# Mutating a minibinder against methylthioribose kinase

The target was methylthioribose kinase from Sporomusa acidovorans, possibly just one domain of it: MAKTPGFKEWYLSSIMADTAAYAGTELIRRTVGMAQVKDVTTIADEDKRAFAERVNILCAKDYIMNRTAFLKGEDFVAAVKAASAKA

The starting design was a 67-residue minibinder: MEDPLLSPEMIGLKPAAVGILADPVVKIIIEMDDDDDDDDDYEELLEELAEEVDKWMDKAEEILEKT

Predicted structure:
């Protein structure tokens, strides 16, 4: 049997999907900004930065491509965890 | 394309939600800087992110119920 959500529930999910899409876009924008910082004394920082950049990009892609699936805070967290595990 | 959705209050809240979510996520990922055995701290930061998102959603839900 199918369950039909009410108007308020439908609108709230629309807000969350928009939030996921915008957050993903901002993560990509922030990743480009992180790539501008360089220092010769931070080779280990470069490895950590590269990891963070991969996680950001994977997470942002998930937020944008699957935005209608992001309905609660735990959904957003799960995407960060999945991106971190694959990075 | 115009999006003449709902009350002005709800329209103004959508942009704020982006800042509330994106800033914490970027900070958590950047500060994950692997101290190698900070997986527990990483999990706590993610849980705090989920709580902030849930608080935001609760607030939006309250506004919807008023309208």
């Amino acid at each position: 049997m199918a369950k039909t959500p009410g108007f308020k529930e439908w609108y709230l999910s629309s807000i969350m999907a928009d939030t996921a899409a915008y957050a993903g876009t901002e993560l990509i924008r922030r990743t480009v900004g992180m790539a501008q910082v360089k220092d010769v004394t931070t080779i280990a920082d470069e490895d950590k930065r590269a990891f963070a950049e991969r996680v950001n990009i994977l997470c942002a892609k998930d937020y944008i491509m699957n935005r209608t699936a992001f309905l609660k805070g735990e959904d957003f967290v799960a995407a960060v965890k999945a991106a971190s595990a694959k990075a | 394309m115009e999006d003449p959705l709902l009350s002005p209050e709800m329209i103004g809240l959508k942009p704020a939600a982006v800042g509330i979510l994106a800033d914490p996520v970027v900070k958590i990922i950047i500060e994950m800087d692997d101290d190698d055995d900070d997986d527990d701290d990483y999990e706590e930061l993610l849980e705090e992110l989920a709580e902030e998102v849930d608080k935001w959603m609760d607030k939006a839900e309250e506004i919807l119920e008023k309208t």

The site was mostly helical. Binder helix 1 ran across target T19, Y22, A23 and R30 toward F51 and A52. Helix 2 followed target K81, V80, V77, F76 and G73, then crossed M16 and L12 to end near K8.

All structures and outcomes here were computed, and none was checked by experiment. Each trial was compared with the working design, meaning the best one up to that point.

## Trial 1: A50E

Binder A50, in helix 2, rested against target G73. Replacing it with glutamate was predicted to be neutral. The longer side chain also reached target E74 and V77, though putting one acid beside another may have offset the extra packing.

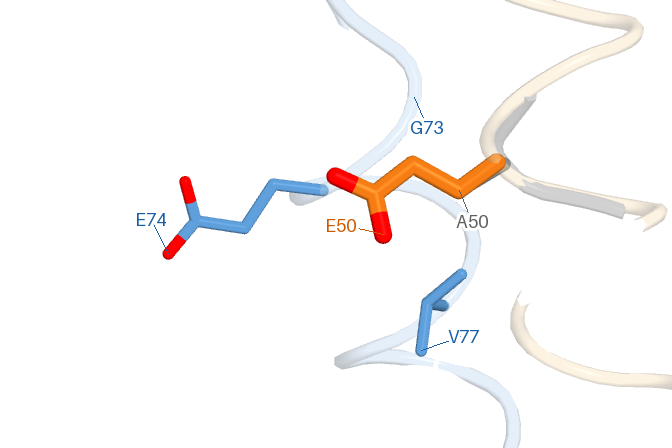
A50E near target G73, E74 and V77, with the old side chain gray, the new one orange and target residues blue. Here and below, any dashes link polar atoms that lie close in one sampled model; some don't hold up in repeat predictions, and the text doesn't count them.

## Trial 2: D33K/E43D/E65V

Binder D33 grazed target K48, E43 grazed target K81, and E65 made a backbone hydrogen bond with target K8. The triple mutant ranked about level with the working design. K33 packed against target K48, D43 had no lasting contact, and V65 only brushed target K8. These peripheral changes either mattered little or cancelled out.

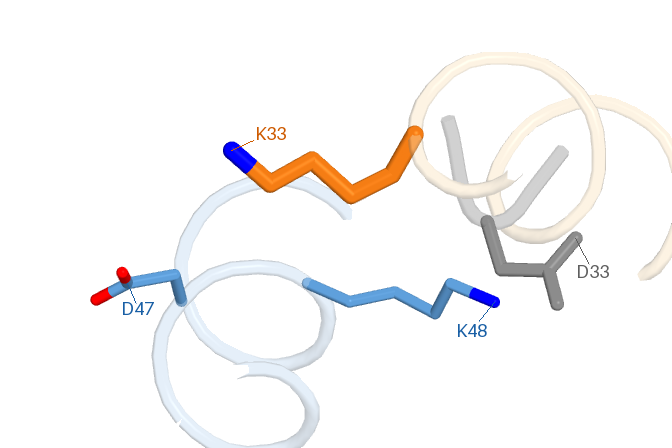
D33K beside target D47 and K48.

## Trial 3: A17Y/L21M/D54S

In helix 1, A17 touched target T19, and L21 lay against target T19, A23 and F76. In helix 2, D54 hydrogen-bonded to the backbone of target G73. Computed binding went down with these mutations. No reliable bound arrangement emerged, so there were no new contacts to interpret. Crowding by tyrosine in an alanine-sized space was plausible but unproven.

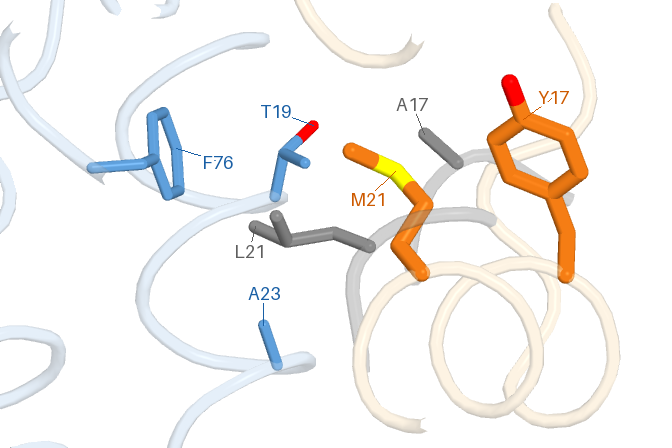
L21M and A17Y with target T19, A23 and F76.

## Trial 4: L46M

Binder L46 packed against target V77, V80 and K81. Methionine left predicted binding essentially unchanged. It kept the same partners, suggesting that this patch accepted either a branched or a flexible hydrophobic side chain.

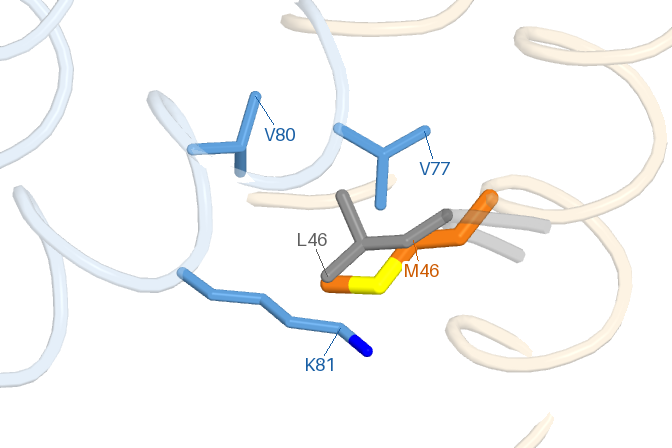
L46M against target V77, V80 and K81.

## Trial 5: D23Q/I29Y

Binder D23 formed a salt bridge with target R30, while I29 sat against target A52, V55 and N56. The pair came out even in the prediction. Q23 gave up the salt bridge, and Y29 shifted to target A52 and E53. New hydrogen bonds, from binder Y42 to target S84 and binder W56 to target T19, may have compensated.

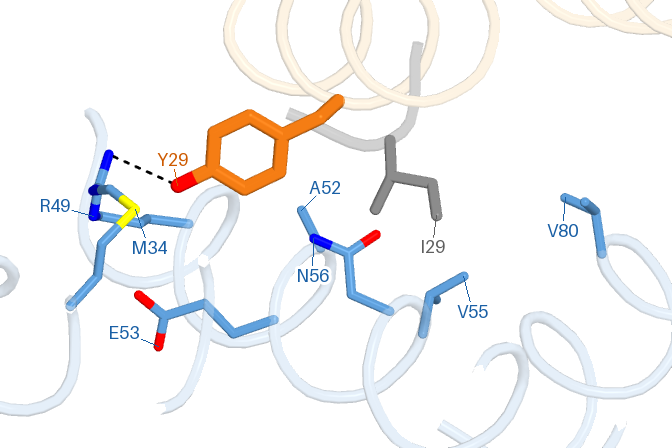
I29Y among target M34, R49, A52, E53, V55, N56 and V80.

## Trial 6: M10Y/V53L

M10, in the binder's opening loop, touched target Y11, and V53 in helix 2 covered target G73 and F76. The predicted effect was neutral. Y10 packed on target F7 and made a backbone hydrogen bond with target Y11, while L53 kept valine's partners. The binder shifted, trading helix 1 contacts with target A23, F76 and E26 for others nearby, apparently without net gain.

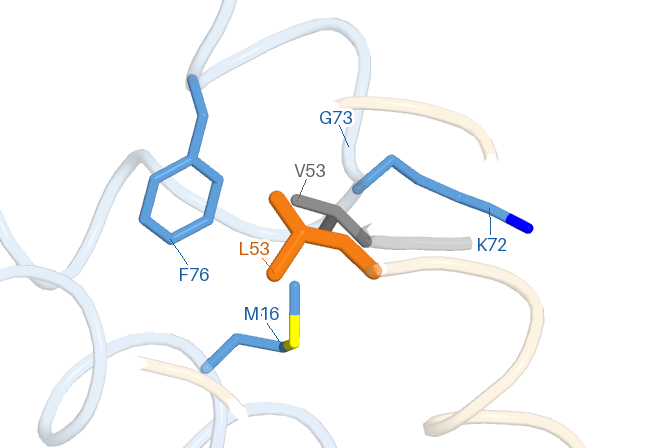
V53L near target M16, K72, G73 and F76.

## Trial 7: L21K/A50K

Binder L21 contacted target T19, A23 and F76, and A50 contacted target G73. Lysines at both positions ranked neither higher nor lower. K21 had no stable partner, while K50 reached target G73 and E74. New contacts from the binder's opening loop to target Y22 and R29 may have masked the cost of losing the leucine.

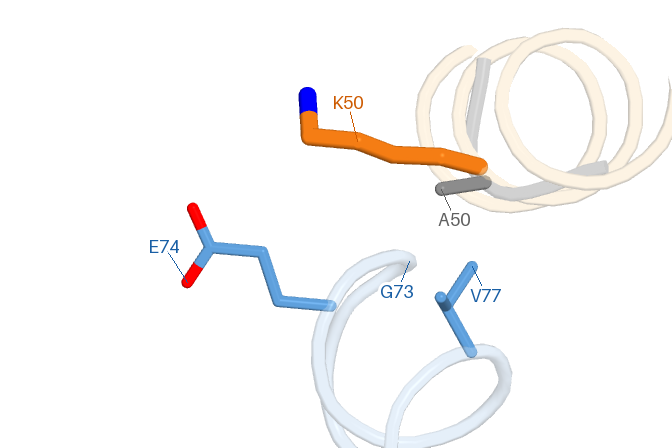
A50K with target G73, E74 and V77.

## Trial 8: D33A

Binder D33, toward the end of helix 1, made only glancing contact with target K48. Alanine was predicted to be strongly beneficial, and this mutant became the working design.

A33 packed against target K48, F51 and A52. Binder I30 and M32 gained contacts with target D39 and V80, although the salt bridge from binder K14 to target D18 was lost. A small nonpolar side chain probably let the helix settle against a surface where a charged group would be costly to bury. That reading also fit trial 2, where the long, charged lysine brought no evident gain.

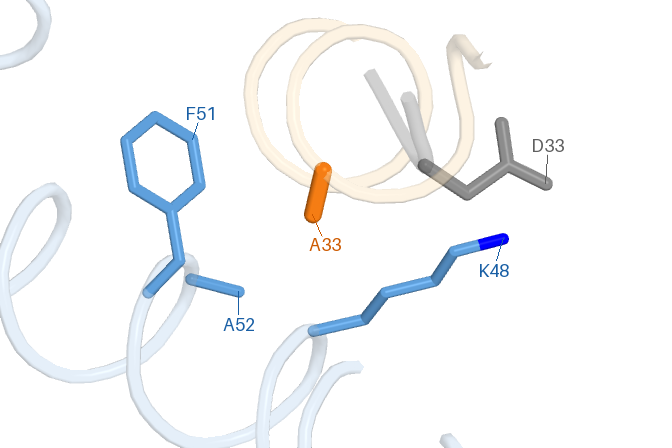
D33A against target K48, F51 and A52.

## Trial 9: W56V

Binder W56, in helix 2, lay against target M16. Valine was predicted to impair binding. It only skimmed target M16 and T19, and binder L46 lost contact with target V80. The small side chain probably could not replace the indole ring's broad surface, and the return of binder K14's salt bridge did not make up for it.

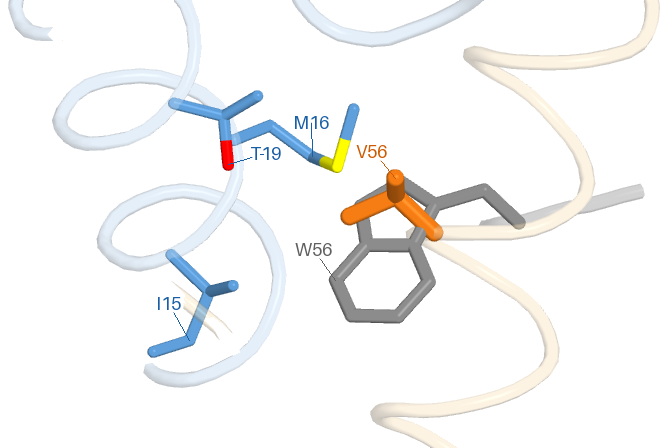
W56V near target I15, M16 and T19.

## Trial 10: A17I/L21F/V26N

Along helix 1, A17 touched target T19, Y22 and A23, L21 touched target T19, A23 and F76, and V26 touched target R30 and D39. This combination came out behind in the prediction.

I17 moved to target I15, and F21 kept only target T19. N26 stayed on target R30 and added a hydrogen bond to target N56, but binder V25, L49 and W56 all lost packing. The added bulk may have dislodged the helices, though no single mutation could be blamed.

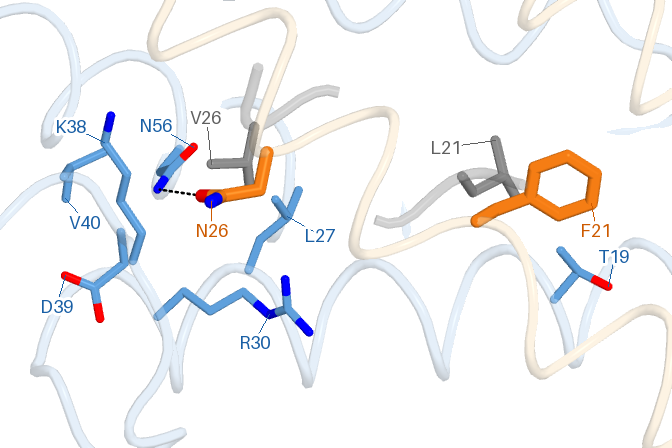
V26N and L21F with target T19, L27, R30, K38, D39, V40 and N56.

## Trial 11: M57Y/A60E

In helix 2, M57 packed against target L12 and M16, and A60 was just within reach of target L12. Computed binding went up, and both mutations joined D33A in the working design.

Y57 kept methionine's partners and added target K72, while E60 only brushed target L12 and I15. Binder E61 also gained a salt bridge with target K8. An aromatic ring would suit this patch of leucine, methionine and lysine's hydrocarbon stem, but the two mutations were never separated, so the credit stayed with the pair.

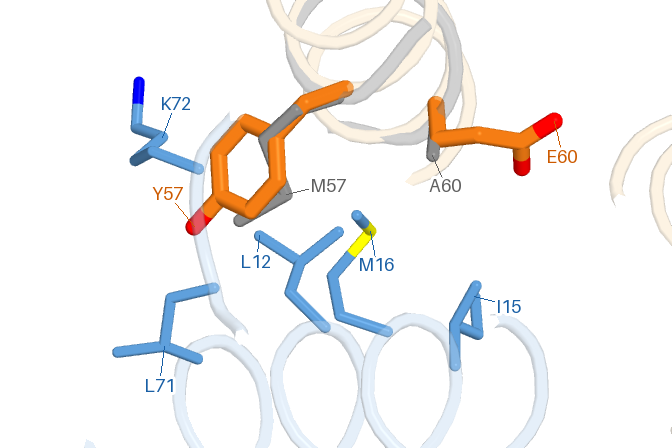
M57Y and A60E near target L12, I15, M16, L71 and K72.

## Trial 12: V18A

Binder V18, in helix 1, leaned on target E26. Trimming it to alanine was predicted to be deleterious. A18 contacted target Y22 instead, and binder L13, A17 and L21 lost their respective contacts with target Y22, T19 and A23. Valine's branched side chain probably held the helix in a position that let its neighbors pack.

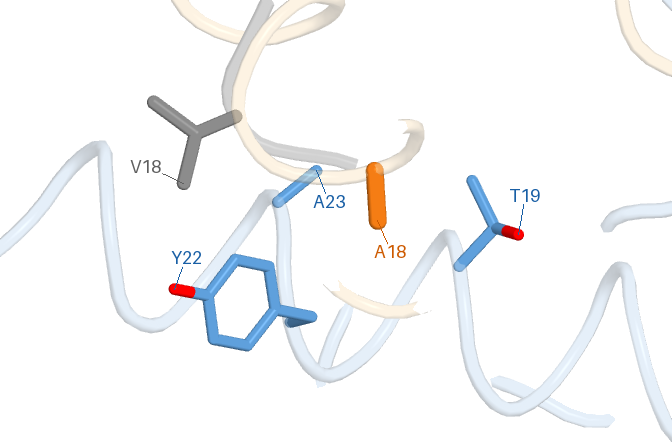
V18A with target T19, Y22 and A23, the old binder laid onto the new pose.

## Trial 13: A50L/L64K

Binder A50 sat on target G73, and L64, near the end of helix 2, sat on target K8 and Y11. The prediction showed no clear change. L50 added target E74, while K64 kept leucine's partners and added target F7, presumably through its hydrocarbon stem. Losses elsewhere, including binder D34's salt bridge to target K48, may have balanced these gains.

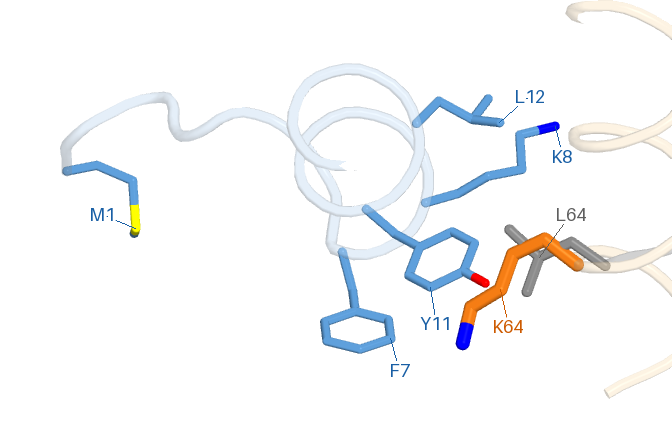
L64K among target M1, F7, K8, Y11 and L12.

## Trial 14: A50V/Y57Q/E65F

Binder A50 touched target G73, Y57 spanned target L12, M16 and K72, and E65 formed a salt bridge with target K8. The triple mutant ranked lower.

V50 added target E74 and V77. Q57 kept target M16 and hydrogen-bonded to the backbone of target L71, but gave up target L12 and K72. F65 packed on target K8 without a salt bridge, and binder E61 and L64 lost that lysine too. Since position 50 had been tolerant, the lost ring and lost charge pairing were the likelier causes.

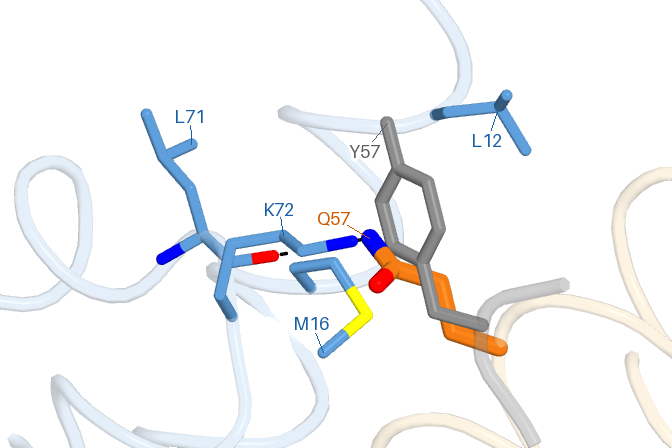
Y57Q beside target L12, M16, L71 and K72.

## Trial 15: K14R/V26L

In helix 1, K14 packed on target Y22 and V26 on target R30. These conservative swaps were predicted to be neutral. Both new side chains kept the same partners, so there was little new packing, and R14 came near the like charge of target R29.

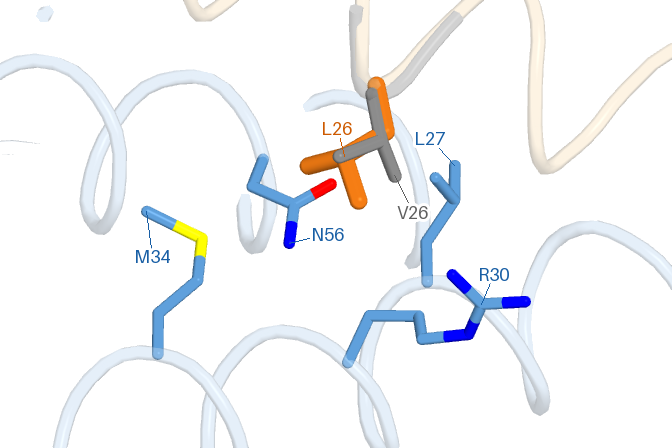
V26L near target L27, R30, M34 and N56.

## Trial 16: D54N/E61S

Binder D54 hydrogen-bonded to the backbone of target G73, while E61 packed on target K8 and L12 and paired with the lysine's charge. Computed binding held steady. N54 kept the backbone bond and added a hydrogen bond to target E74, whereas S61 hardly reached its former partners. Either the changes offset each other, or E61's salt bridge was dispensable while binder E65 remained.

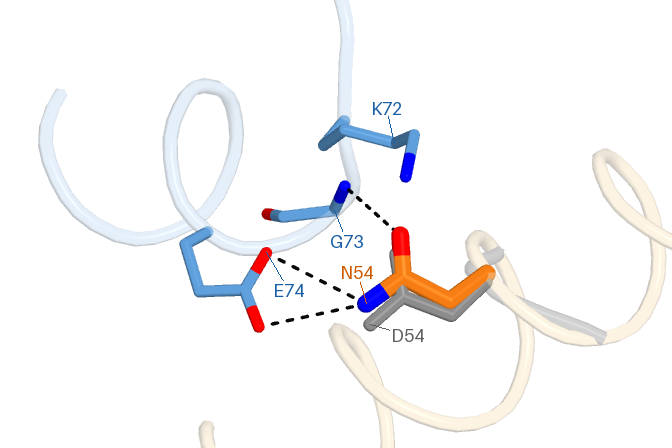
D54N with target K72, G73 and E74.

## Trial 17: K14R/L21I/E65D

Binder K14 lay on target Y22, L21 contacted target T19, A23 and F76, and E65 was salt-bridged to target K8. This set came out ahead in the prediction, and all three mutations entered the working design.

R14 and D65 preserved the old interactions. I21 kept target A23 and F76 but exchanged T19 for Y63, and binder A17 gained contact with target A23. Isoleucine's earlier branching may have fitted this hydrophobic pocket better. It made the most visible change, and K14R had been part of a neutral pair, but its contribution was never isolated.

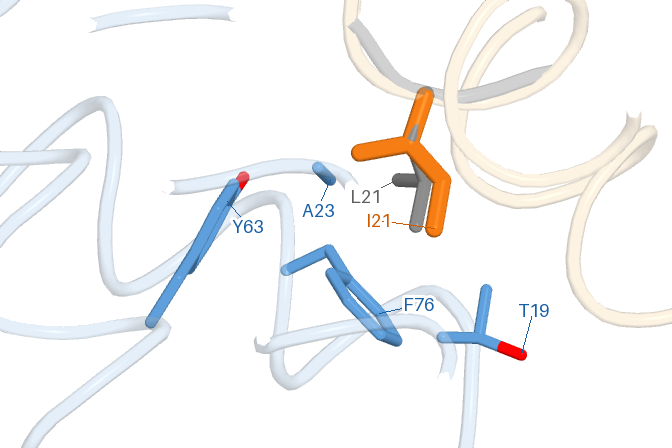
L21I among target T19, A23, Y63 and F76.

## Trial 18: L6F/V18A/E47D

Binder L6, in the opening loop, and E47, in helix 2, had no persistent target contacts, while V18 packed on target E26. Together the mutations were predicted to impair binding. F6 and D47 remained unengaged. A18 again switched to target Y22, as binder L13 and A17 lost packing. The resemblance to trial 12 pointed to V18A as the likely cause.

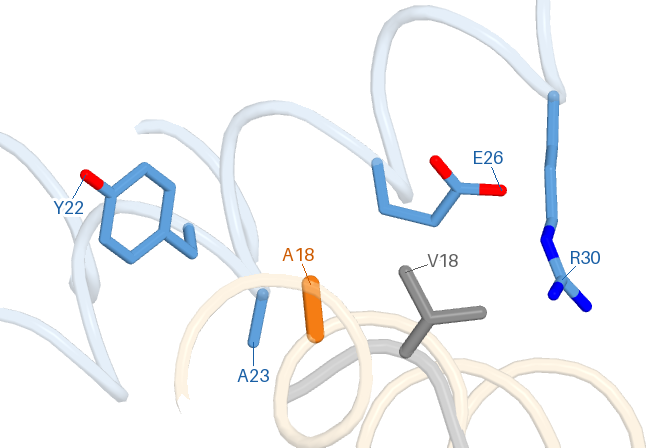
V18A near target Y22, A23, E26 and R30.

## Trial 19: W56V

Binder W56 still rested on target M16 in the updated working design. With valine there, the design ranked lower. V56 did pack on target M16 this time, but binder L13 and A17 lost contacts with target Y22, and A17 also left target T19. Together with trial 9, this suggested that tryptophan's bulk helped position both helices.

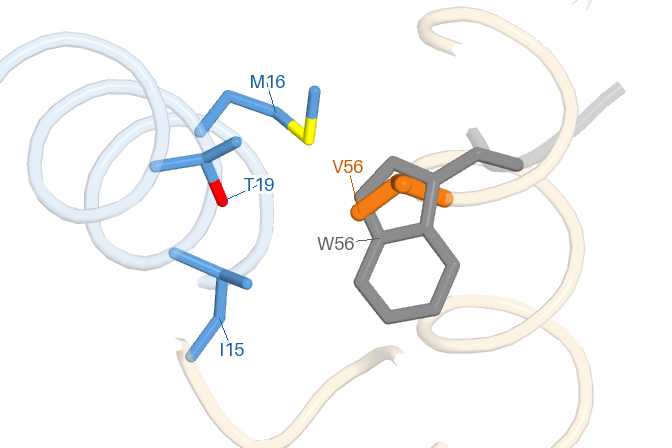
W56V with target I15, M16 and T19.

## The final design

The best design came from trial 17 and carried K14R/L21I/D33A/M57Y/A60E/E65D. It ranked far higher than the start, with a confidently predicted interface.

Its sequence was: MEDPLLSPEMIGLRPAAVGIIADPVVKIIIEMADDDDDDDDYEELLEELAEEVDKWYDKEEEILDKT

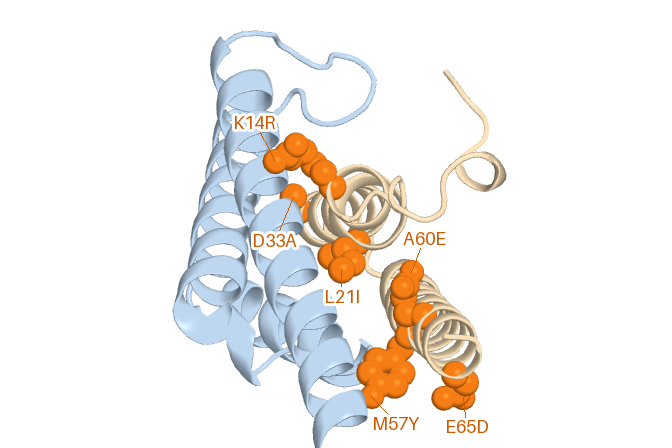
The final complex, with the target pale blue, the binder pale orange and side chains that differ from the start as orange spheres.

## What this target wants from a binder

The predictions favored close nonpolar packing along helix 1. The clearest preference was alanine at binder position 33, against target K48, F51 and A52. Binder V18 on target E26 was worth keeping, and the best design placed a small A17 against target T19, Y22 and A23, with a branched I21 against target A23, Y63 and F76. Binder V25 and I29 continued this hydrophobic face.

On helix 2, the predictions favored large aromatics: W56 on target M16 and, less certainly, Y57 across target L12, M16 and K72. Binder L46, L49 and V53 covered the hydrophobic strip at target F76, V77 and V80. The best design also kept an acid at binder position 65 near target K8, and a hydrogen bond from position 54 to the backbone of target G73. Binder position 50 accepted varied side chains without evident benefit.

The changes to avoid were shrinking binder V18 or W56 and returning position 33 to aspartate. Bulky residues at 17 and glutamine at 57 also looked unfavorable, though they appeared only in combinations. Extra contacts or hydrogen bonds often left predicted binding no better, especially when packing was lost elsewhere.